The binder covers a patch of the ribonuclease P protein component from Taylorella where a helix lies beside a β-sheet and its adjoining loops. This surface mixes exposed aromatic and aliphatic side chains with lysines and arginines.

Target sequence: MLSNEESSFSKRVRLLNPSEFDQVFKKRMIKRGVFLTLHYSKNDFDYPRLGLVIAKKFFKKAVQRNAIKRILREEFRVRKLQLSSNDYVFRAHKALPPMTLTELKRITKTDVLDLFNRIERNDK

Starting binder, a 73-residue miniprotein: ETREERAKRIAKKWEDKYGEATFVKASDYFVVYSYMHKGNEIKMYVFFVEEDAVLLFFNENEEMVDHEVSPPE

Predicted starting complex, target first:
Amino acid sequence: MLSNEESSFSKRVRLLNPSEFDQVFKKRMIKRGVFLTLHYSKNDFDYPRLGLVIAKKFFKKAVQRNAIKRILREEFRVRKLQLSSNDYVFRAHKALPPMTLTELKRITKTDVLDLFNRIERNDK
Amino acid sequence: ETREERAKRIAKKWEDKYGEATFVKASDYFVVYSYMHKGNEIKMYVFFVEEDAVLLFFNENEEMVDHEVSPPE
């Protein structure tokens, strides 16, 4: 499998360079979940993009970090057509108590769904 | 501790992995240090986000090669 084999999460929809991350972080638009913080900023495209910061300081095992990242990418992928044209950065903001991988996946999915719902479904 | 002082302390810590850190620039929102790791330049951007320092590491092509968080001390 090559990096292009992750085409369901293509380079086009990923935040790649420092300027892109700077633009999101400087906007100070955030929603805090249980352990994930979602940063967002309107972009100049007609599609959303995603960046992930799941630090080893909070999740020391690679299997944990990869499970979290996979869920985030999948929930982004299935919502791509409904999401506003924002750049989104998910950042882990704390560690969780010891738990099974199954439980970590459940908490992650719940947190992601809540965070997206709080941002995107407002009728103004 | 100022944001630049915090970034310097963090940059010093990462010398164990990347070698001697060199200050590049500072802004209101981030500080940048560079390393020459095995002949390749790695730039560490230290973004100040809430109480955390978010560390993003980029190669010479501005592709991210690592990321980390430094909570407040």
């Amino acid at each position: 499998m090559l990096s292009n084999e992750e085409s369901s999460f293509s380079k086009r929809v990923r935040l790649l360079n420092p300027s892109e991350f700077d633009q999101v972080f400087k906007k100070r638009m955030i929603k805090r979940g249980v352990f994930l913080t979602l940063h967002y900023s309107k972009n100049d495209f007609d599609y959303p993009r995603l960046g992930l910061v799941i630090a080893k300081k909070f999740f020391k095992k690679a299997v944990q970090r990869n499970a979290i990242k996979r869920i985030l990418r999948e929930e982004f992928r299935v919502r791509k057509l409904q999401l506003s044209s924002n750049d989104y950065v998910f950042r882990a903001h704390k560690a969780l108590p010891p738990m099974t991988l199954t439980e970590l996946k459940r908490i992650t999915k719940t947190d992601v769904l809540d965070l997206f719902n709080r941002i995107e479904r407002n009728d103004k | 501790e100022t944001r630049e002082e915090r970034a310097k302390r963090i940059a010093k810590k990462w010398e164990d992995k990347y070698g001697e850190a060199t200050f590049v620039k500072a802004s209101d929102y981030f500080v940048v240090y560079s390393y020459m790791h095995k002949g390749n330049e790695i730039k560490m951007y230290v973004f100040f986000v809430e109480e955390d320092a978010v560390l993003l590491f980029f190669n010479e092509n501005e592709e991210m090669v690592d990321h980390e968080v430094s909570p407040p001390e």

The binder meets the target mainly through its own sheet. Its third and fourth strands cover target Pro18, Phe21 and Phe25, its fifth strand follows target Val53 to Phe58, and acidic side chains pair with target Arg32 and Arg91.

All structures and outcomes here are computed from models of the interface, and none is measured. Each candidate carries one or two binder substitutions and is compared with the baseline, the best design up to that point.

## Candidate 1

Tyr29→Asn is predicted to strengthen binding. In this binder loop, the tyrosine rests against target Lys26, whereas the asparagine only grazes target Asp22, Lys26 and Arg28. A small polar amide may suit these charged surroundings better than a bulky ring. Asn29 joins the baseline.

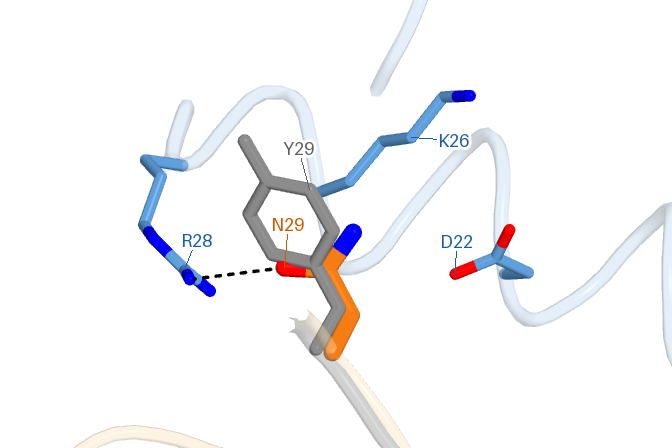
Tyr29→Asn beside target Asp22, Lys26 and Arg28, with the old side chain gray, the new one orange and target residues blue. Dashes in these pictures mark polar contacts in a single prediction; the text follows the consensus of the predictions, so the two can differ.

## Candidate 2

With Glu68→Met, the modelled interaction gets much weaker. The glutamate, on the fifth strand, lies against target Ala55 and Lys56 and hydrogen-bonds to the backbone of Lys56 and Lys57. Methionine keeps only a nonpolar contact with Lys57. Losing the hydrogen bonds and a negative charge near lysines probably explains the cost, and Glu68 stays.

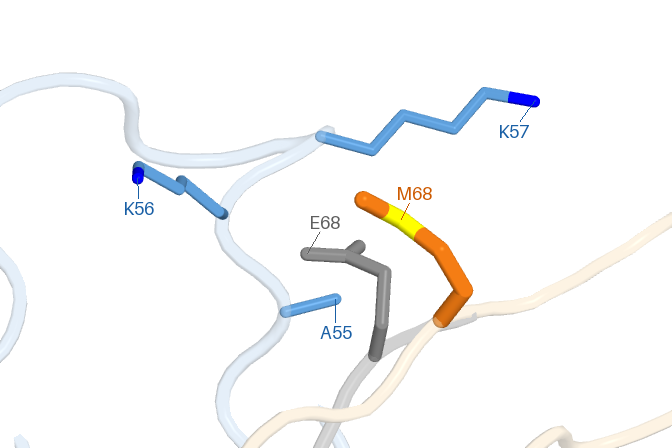
Glu68→Met with target Ala55, Lys56 and Lys57.

## Candidate 3

Tyr45→Val is computed to be strongly unfavorable. Both side chains reach target Pro18 from the third strand, but valine lacks the flat aromatic face that commonly pairs well with proline. A new salt bridge from binder Asp66 to target Lys56 does not compensate, and the substitution is dropped.

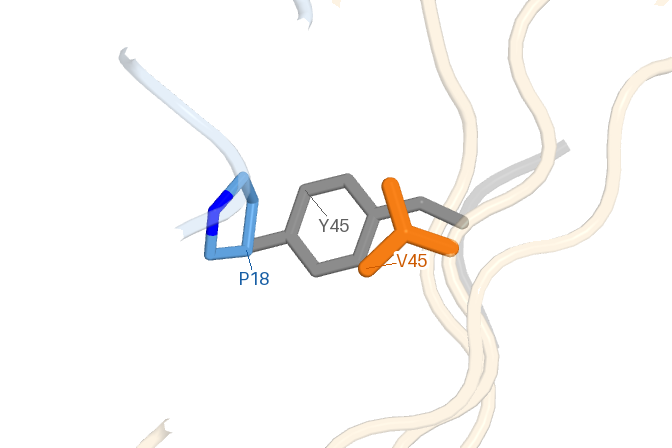
Tyr45→Val next to target Pro18.

## Candidate 4

Tyr45→Thr with Glu63→Ile comes out far behind in the prediction. Threonine scarcely reaches target Pro18, while binder loop position 63 has no lasting target contact in either form. The pair cannot be separated, although the valine result suggests that losing the tyrosine ring could be enough. Neither is kept.

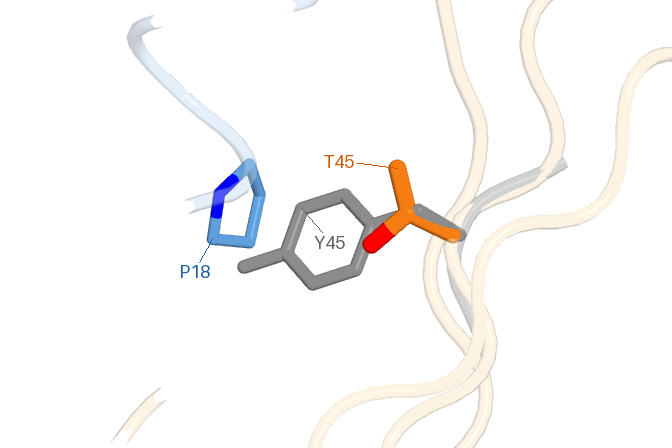
Tyr45→Thr next to target Pro18.

## Candidate 5

The candidate carrying Leu56→Val and Glu63→Pro is less likely to bind, by the model. Valine on the fourth strand still meets target Phe21, and the proline gains a contact with target Leu16. However, the binder shifts, taking its Glu62 off target Pro18 and its Met64 off Phe21. Either the shorter side chain or the stiffer loop could be responsible, and both are discarded.

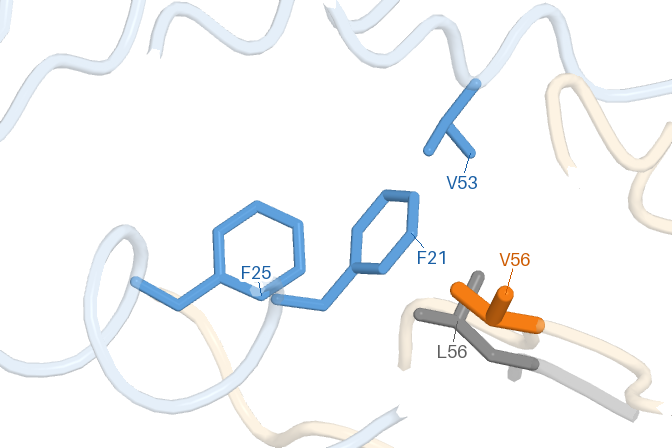
Leu56→Val among target Phe21, Phe25 and Val53.

## Candidate 6

Glu50→Asp together with Phe58→Leu is predicted to weaken binding greatly. Aspartate preserves the binder loop's salt bridges to target Arg32 and Arg91. On the fourth strand, leucine keeps the phenylalanine's contact with target Pro18 but loses Asn17, and binder Glu62 also leaves Pro18. The contacts point toward position 58, though this pair alone cannot settle the cause. The baseline stands.

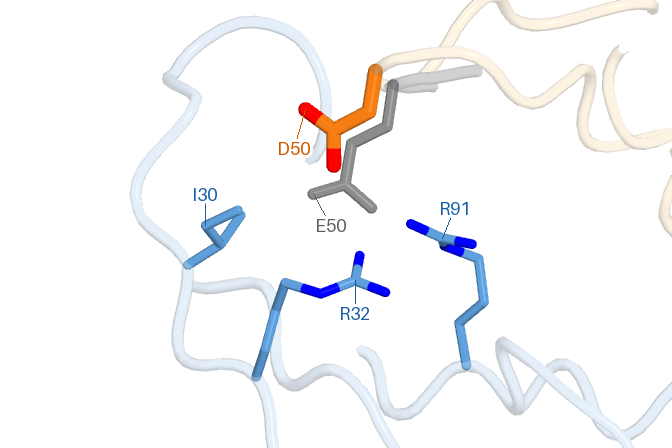
Glu50→Asp with target Ile30, Arg32 and Arg91.

## Candidate 7

Val49→Thr is computed to be unfavorable. The valine sits against target Phe25 from the third strand, whereas threonine contacts target His39 instead. Despite some new contacts nearby, binder Glu50 loses its salt bridges to target Arg32 and Arg91. A hydroxyl seems poorly suited to this hydrophobic spot, and Val49 is retained.

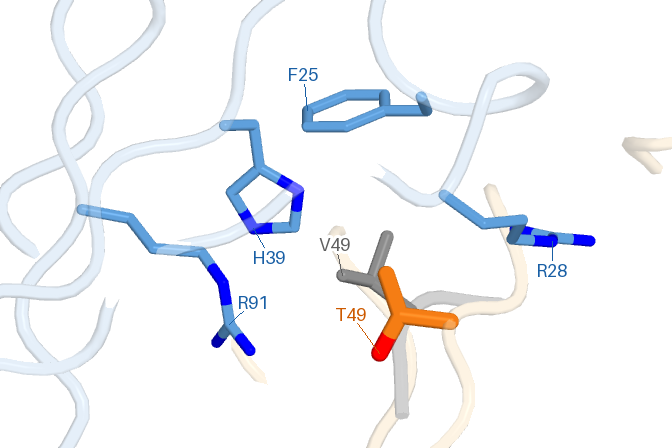
Val49→Thr among target Phe25, Arg28, His39 and Arg91.

## Candidate 8

Combining Phe47→Thr and Val69→Tyr makes the modelled interaction far weaker. In the baseline, binder Phe47 spans target Phe21, Asp22 and Phe25, while binder Val69 nestles against target Ala55, Lys57 and Phe58. The candidate has no reliably predicted placement, so its contacts cannot be read. Removing a central ring or crowding the fifth strand might each disrupt the fit, and neither substitution survives.

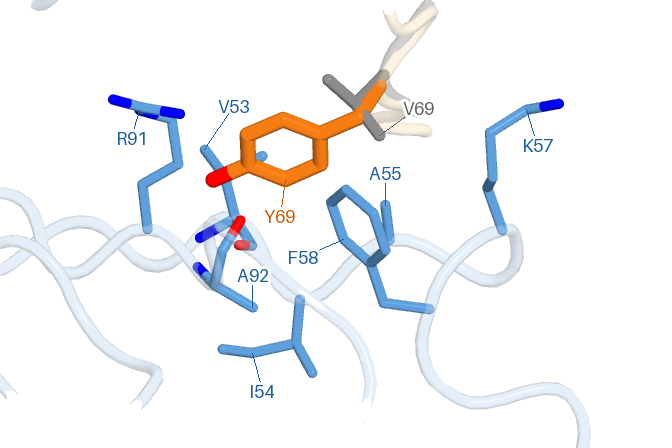
Val69→Tyr, laid onto the earlier design's pose, near target Ala55, Lys57 and Phe58.

## Candidate 9

On its own, Phe47→Leu falls far behind in the prediction. Leucine reaches the same target residues from the third strand, Phe21, Asp22 and Phe25, although binder Glu62 loses its contact with target Pro18. The contacts explain little of so large a drop. Plausibly the target's phenylalanines favor a broad aromatic partner over a merely hydrophobic one. Phe47 remains.

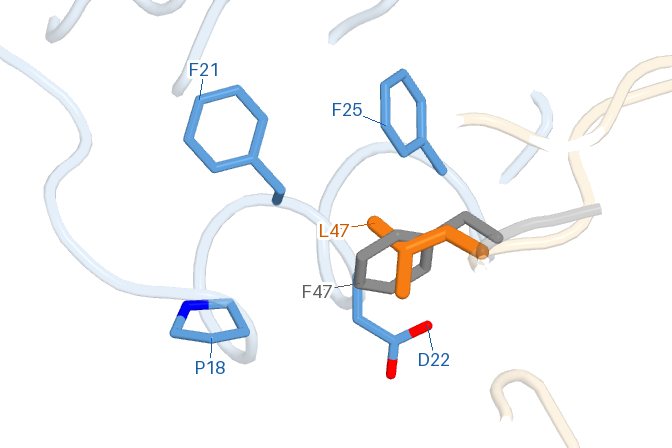
Phe47→Leu facing target Pro18, Phe21, Asp22 and Phe25.

## Candidate 10

His67→Phe is predicted to weaken binding. The fifth-strand histidine lies along target Val53 and Ile54 and hydrogen-bonds to the Ile54 backbone. Phenylalanine extends the contact to target Ala55 but lacks that bond, and neighboring binder Glu68 loses contact with target Ala55 and Lys56. A ring able to hydrogen-bond appears to suit this site, so His67 stays.

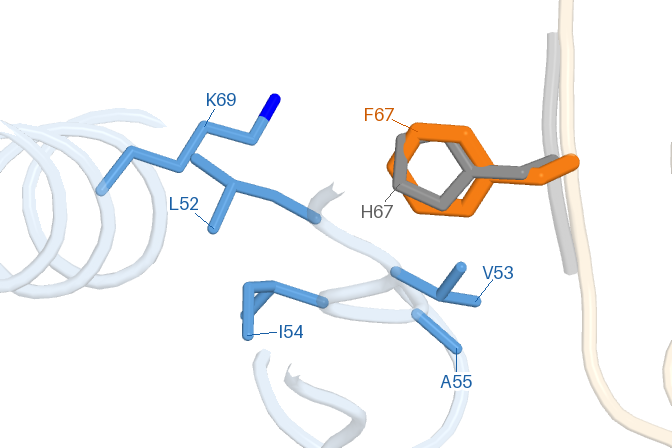
His67→Phe beside target Val53, Ile54 and Ala55.

## Candidate 11

With Phe58→Leu and Val69→Thr, the binder is much less likely to bind, by the model. Leucine again loses target Asn17, and threonine keeps target Phe58 while giving up Ala55 and Lys57. Binder Phe47 also slips off target Phe21. Leu58 is shared with candidate 6, which casts suspicion on it without isolating it. The pair is set aside.

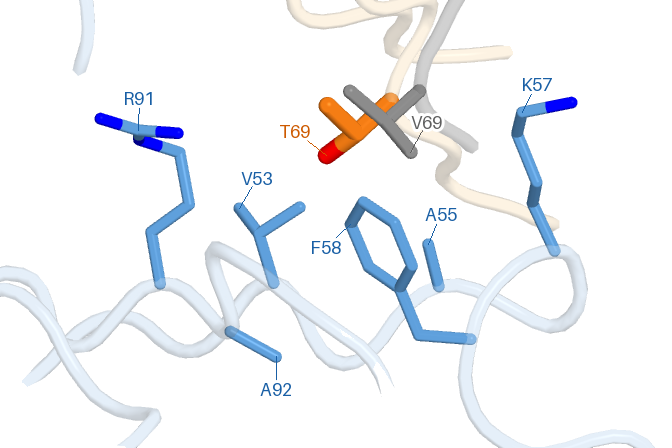
Val69→Thr near target Ala55, Lys57 and Phe58.

## Candidate 12

Under Glu68→Gln, the modelled interaction gets weaker. Glutamine is close to glutamate in shape, yet it only brushes target Ala55, Lys56 and Lys57, and the hydrogen bonds to the target backbone disappear. Taken with the methionine result, this suggests that the charged carboxylate is what holds the loop. The baseline keeps Glu68.

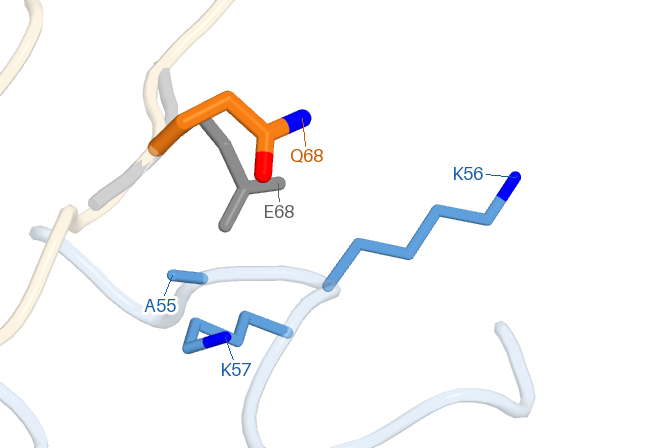
Glu68→Gln with target Ala55, Lys56 and Lys57.

## Candidate 13

Val69→Ser is computed to be favorable. Serine retains the contact with target Phe58 and gives up those with Ala55 and Lys57, so added contact does not explain the gain. A small, unbranched side chain may let the fifth strand settle more comfortably against the target loop. Ser69 is carried forward.

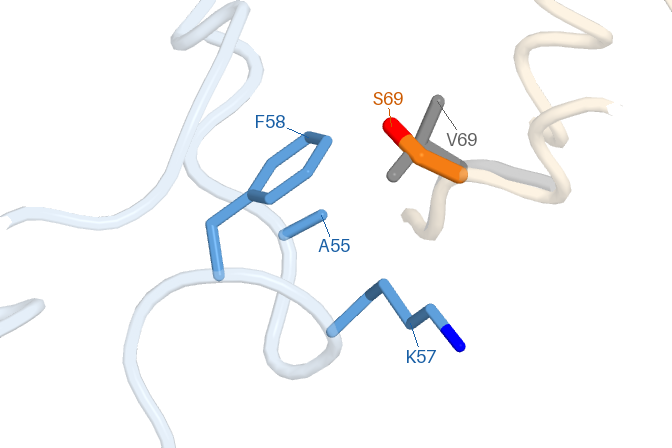
Val69→Ser near target Ala55, Lys57 and Phe58.

## Candidate 14

Phe30→Tyr leaves predicted binding about the same. Either ring lies against target Asp22 from the binder's second strand, and the added hydroxyl finds no new partner. The baseline continues with Phe30.

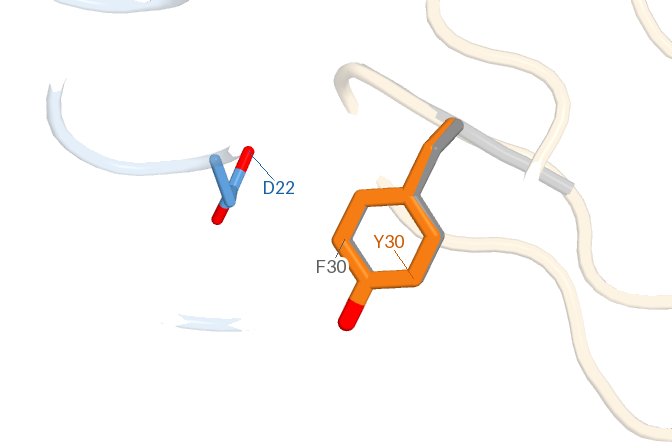
Phe30→Tyr next to target Asp22.

## Candidate 15

Met64→Leu is computed to be roughly neutral. Leucine preserves this binder loop's contact with target Phe21, and its backbone gains a hydrogen bond to that of target Leu16, while binder Phe58 loses touch with Phe21. Either hydrophobic side chain seems adequate, and Met64 stays.

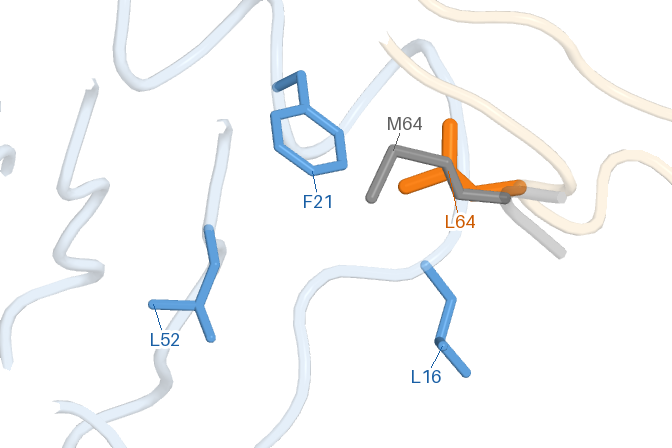
Met64→Leu among target Leu16, Phe21 and Leu52.

## Candidate 16

Glu50→Asp alone comes out about level in the prediction. The shorter acid still forms salt bridges with target Arg32 and Arg91, so its length seems to matter little. By inference, Phe58→Leu probably caused the large loss in candidate 6, although the baseline has since changed at position 69. Glu50 is retained.

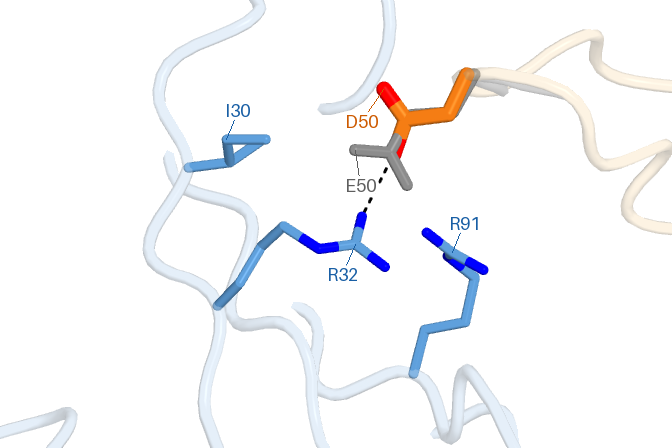
Glu50→Asp with target Ile30, Arg32 and Arg91.

## Candidate 17

Asn29→Tyr, a return to the starting residue, is predicted to weaken binding. The ring again leans on target Lys26, replacing light contacts with target Asp22, Lys26 and Arg28, and binder Phe58 loses its contact with target Phe21. This agrees with candidate 1, and Asn29 stays.

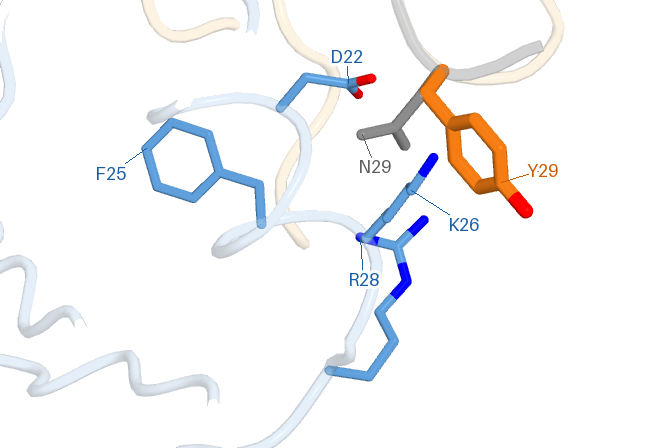
Asn29→Tyr near target Asp22, Phe25, Lys26 and Arg28.

## Candidate 18

With Trp14→Tyr and Glu68→Asp, the modelled interaction gets stronger. Position 14, in the binder's first helix, has no persistent target contact before or after. Aspartate contacts less of the target loop than glutamate but still lies against Lys56 and hydrogen-bonds to the backbone of Lys56 and Lys57. Binder Pro71 also gains contact with target Phe58. The shorter carboxylate may fit more snugly, but the gain cannot be assigned to either substitution alone. Both are kept.

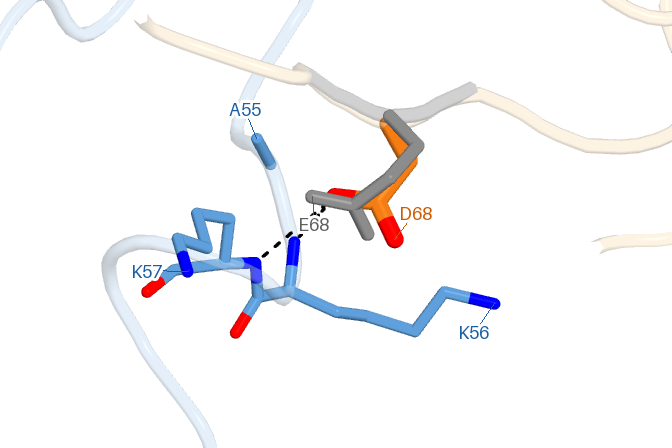
Glu68→Asp with target Ala55, Lys56 and Lys57.

## The final design

Candidate 18 is the best design overall, differing from the start by Trp14→Tyr, Tyr29→Asn, Glu68→Asp and Val69→Ser.

Final sequence: ETREERAKRIAKKYEDKYGEATFVKASDNFVVYSYMHKGNEIKMYVFFVEEDAVLLFFNENEEMVDHDSSPPE

It comes out far ahead of the starting binder in the prediction, and its interface is modelled with confidence. In this complex, binder Asn29 hydrogen-bonds to target Asp22, and binder Asp66 forms a salt bridge with target Lys56.

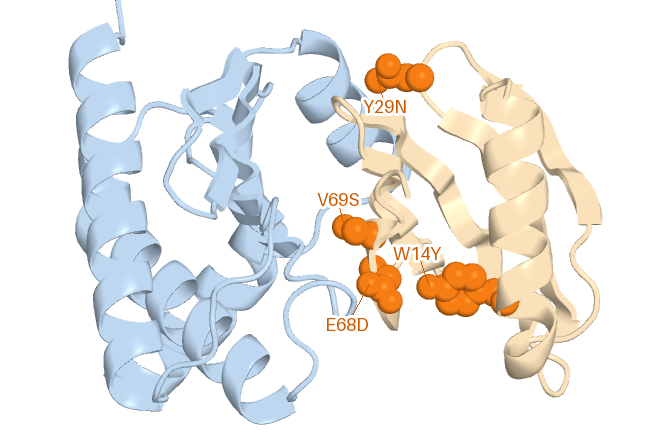
The final complex, with the target pale blue, the binder pale orange and side chains that differ from the start as orange spheres.

## What the predictions favor

Over target Pro18, Phe21 and Phe25, the predictions favor aromatic rings at binder positions 45 and 47, and probably 58, supported by hydrophobic Val49, Val54 and Leu56. Phenylalanine or tyrosine serves at 30, and methionine or leucine at 64.

Along target Ile54 to Lys57, they favor side chains that hydrogen-bond to the backbone: histidine at binder position 67 and a carboxylate at 68. Target Arg32 and Arg91 are met by either acid at binder position 50, with binder Asp52 also pairing with Arg91. Small polar residues do well at the margins, with asparagine at 29 and serine at 69.

The changes to avoid, by these models, are shrinking the central aromatic side chains, placing a hydroxyl at 49, restoring tyrosine at 29, and giving up the hydrogen bonding at 67 or the negative charge at 68.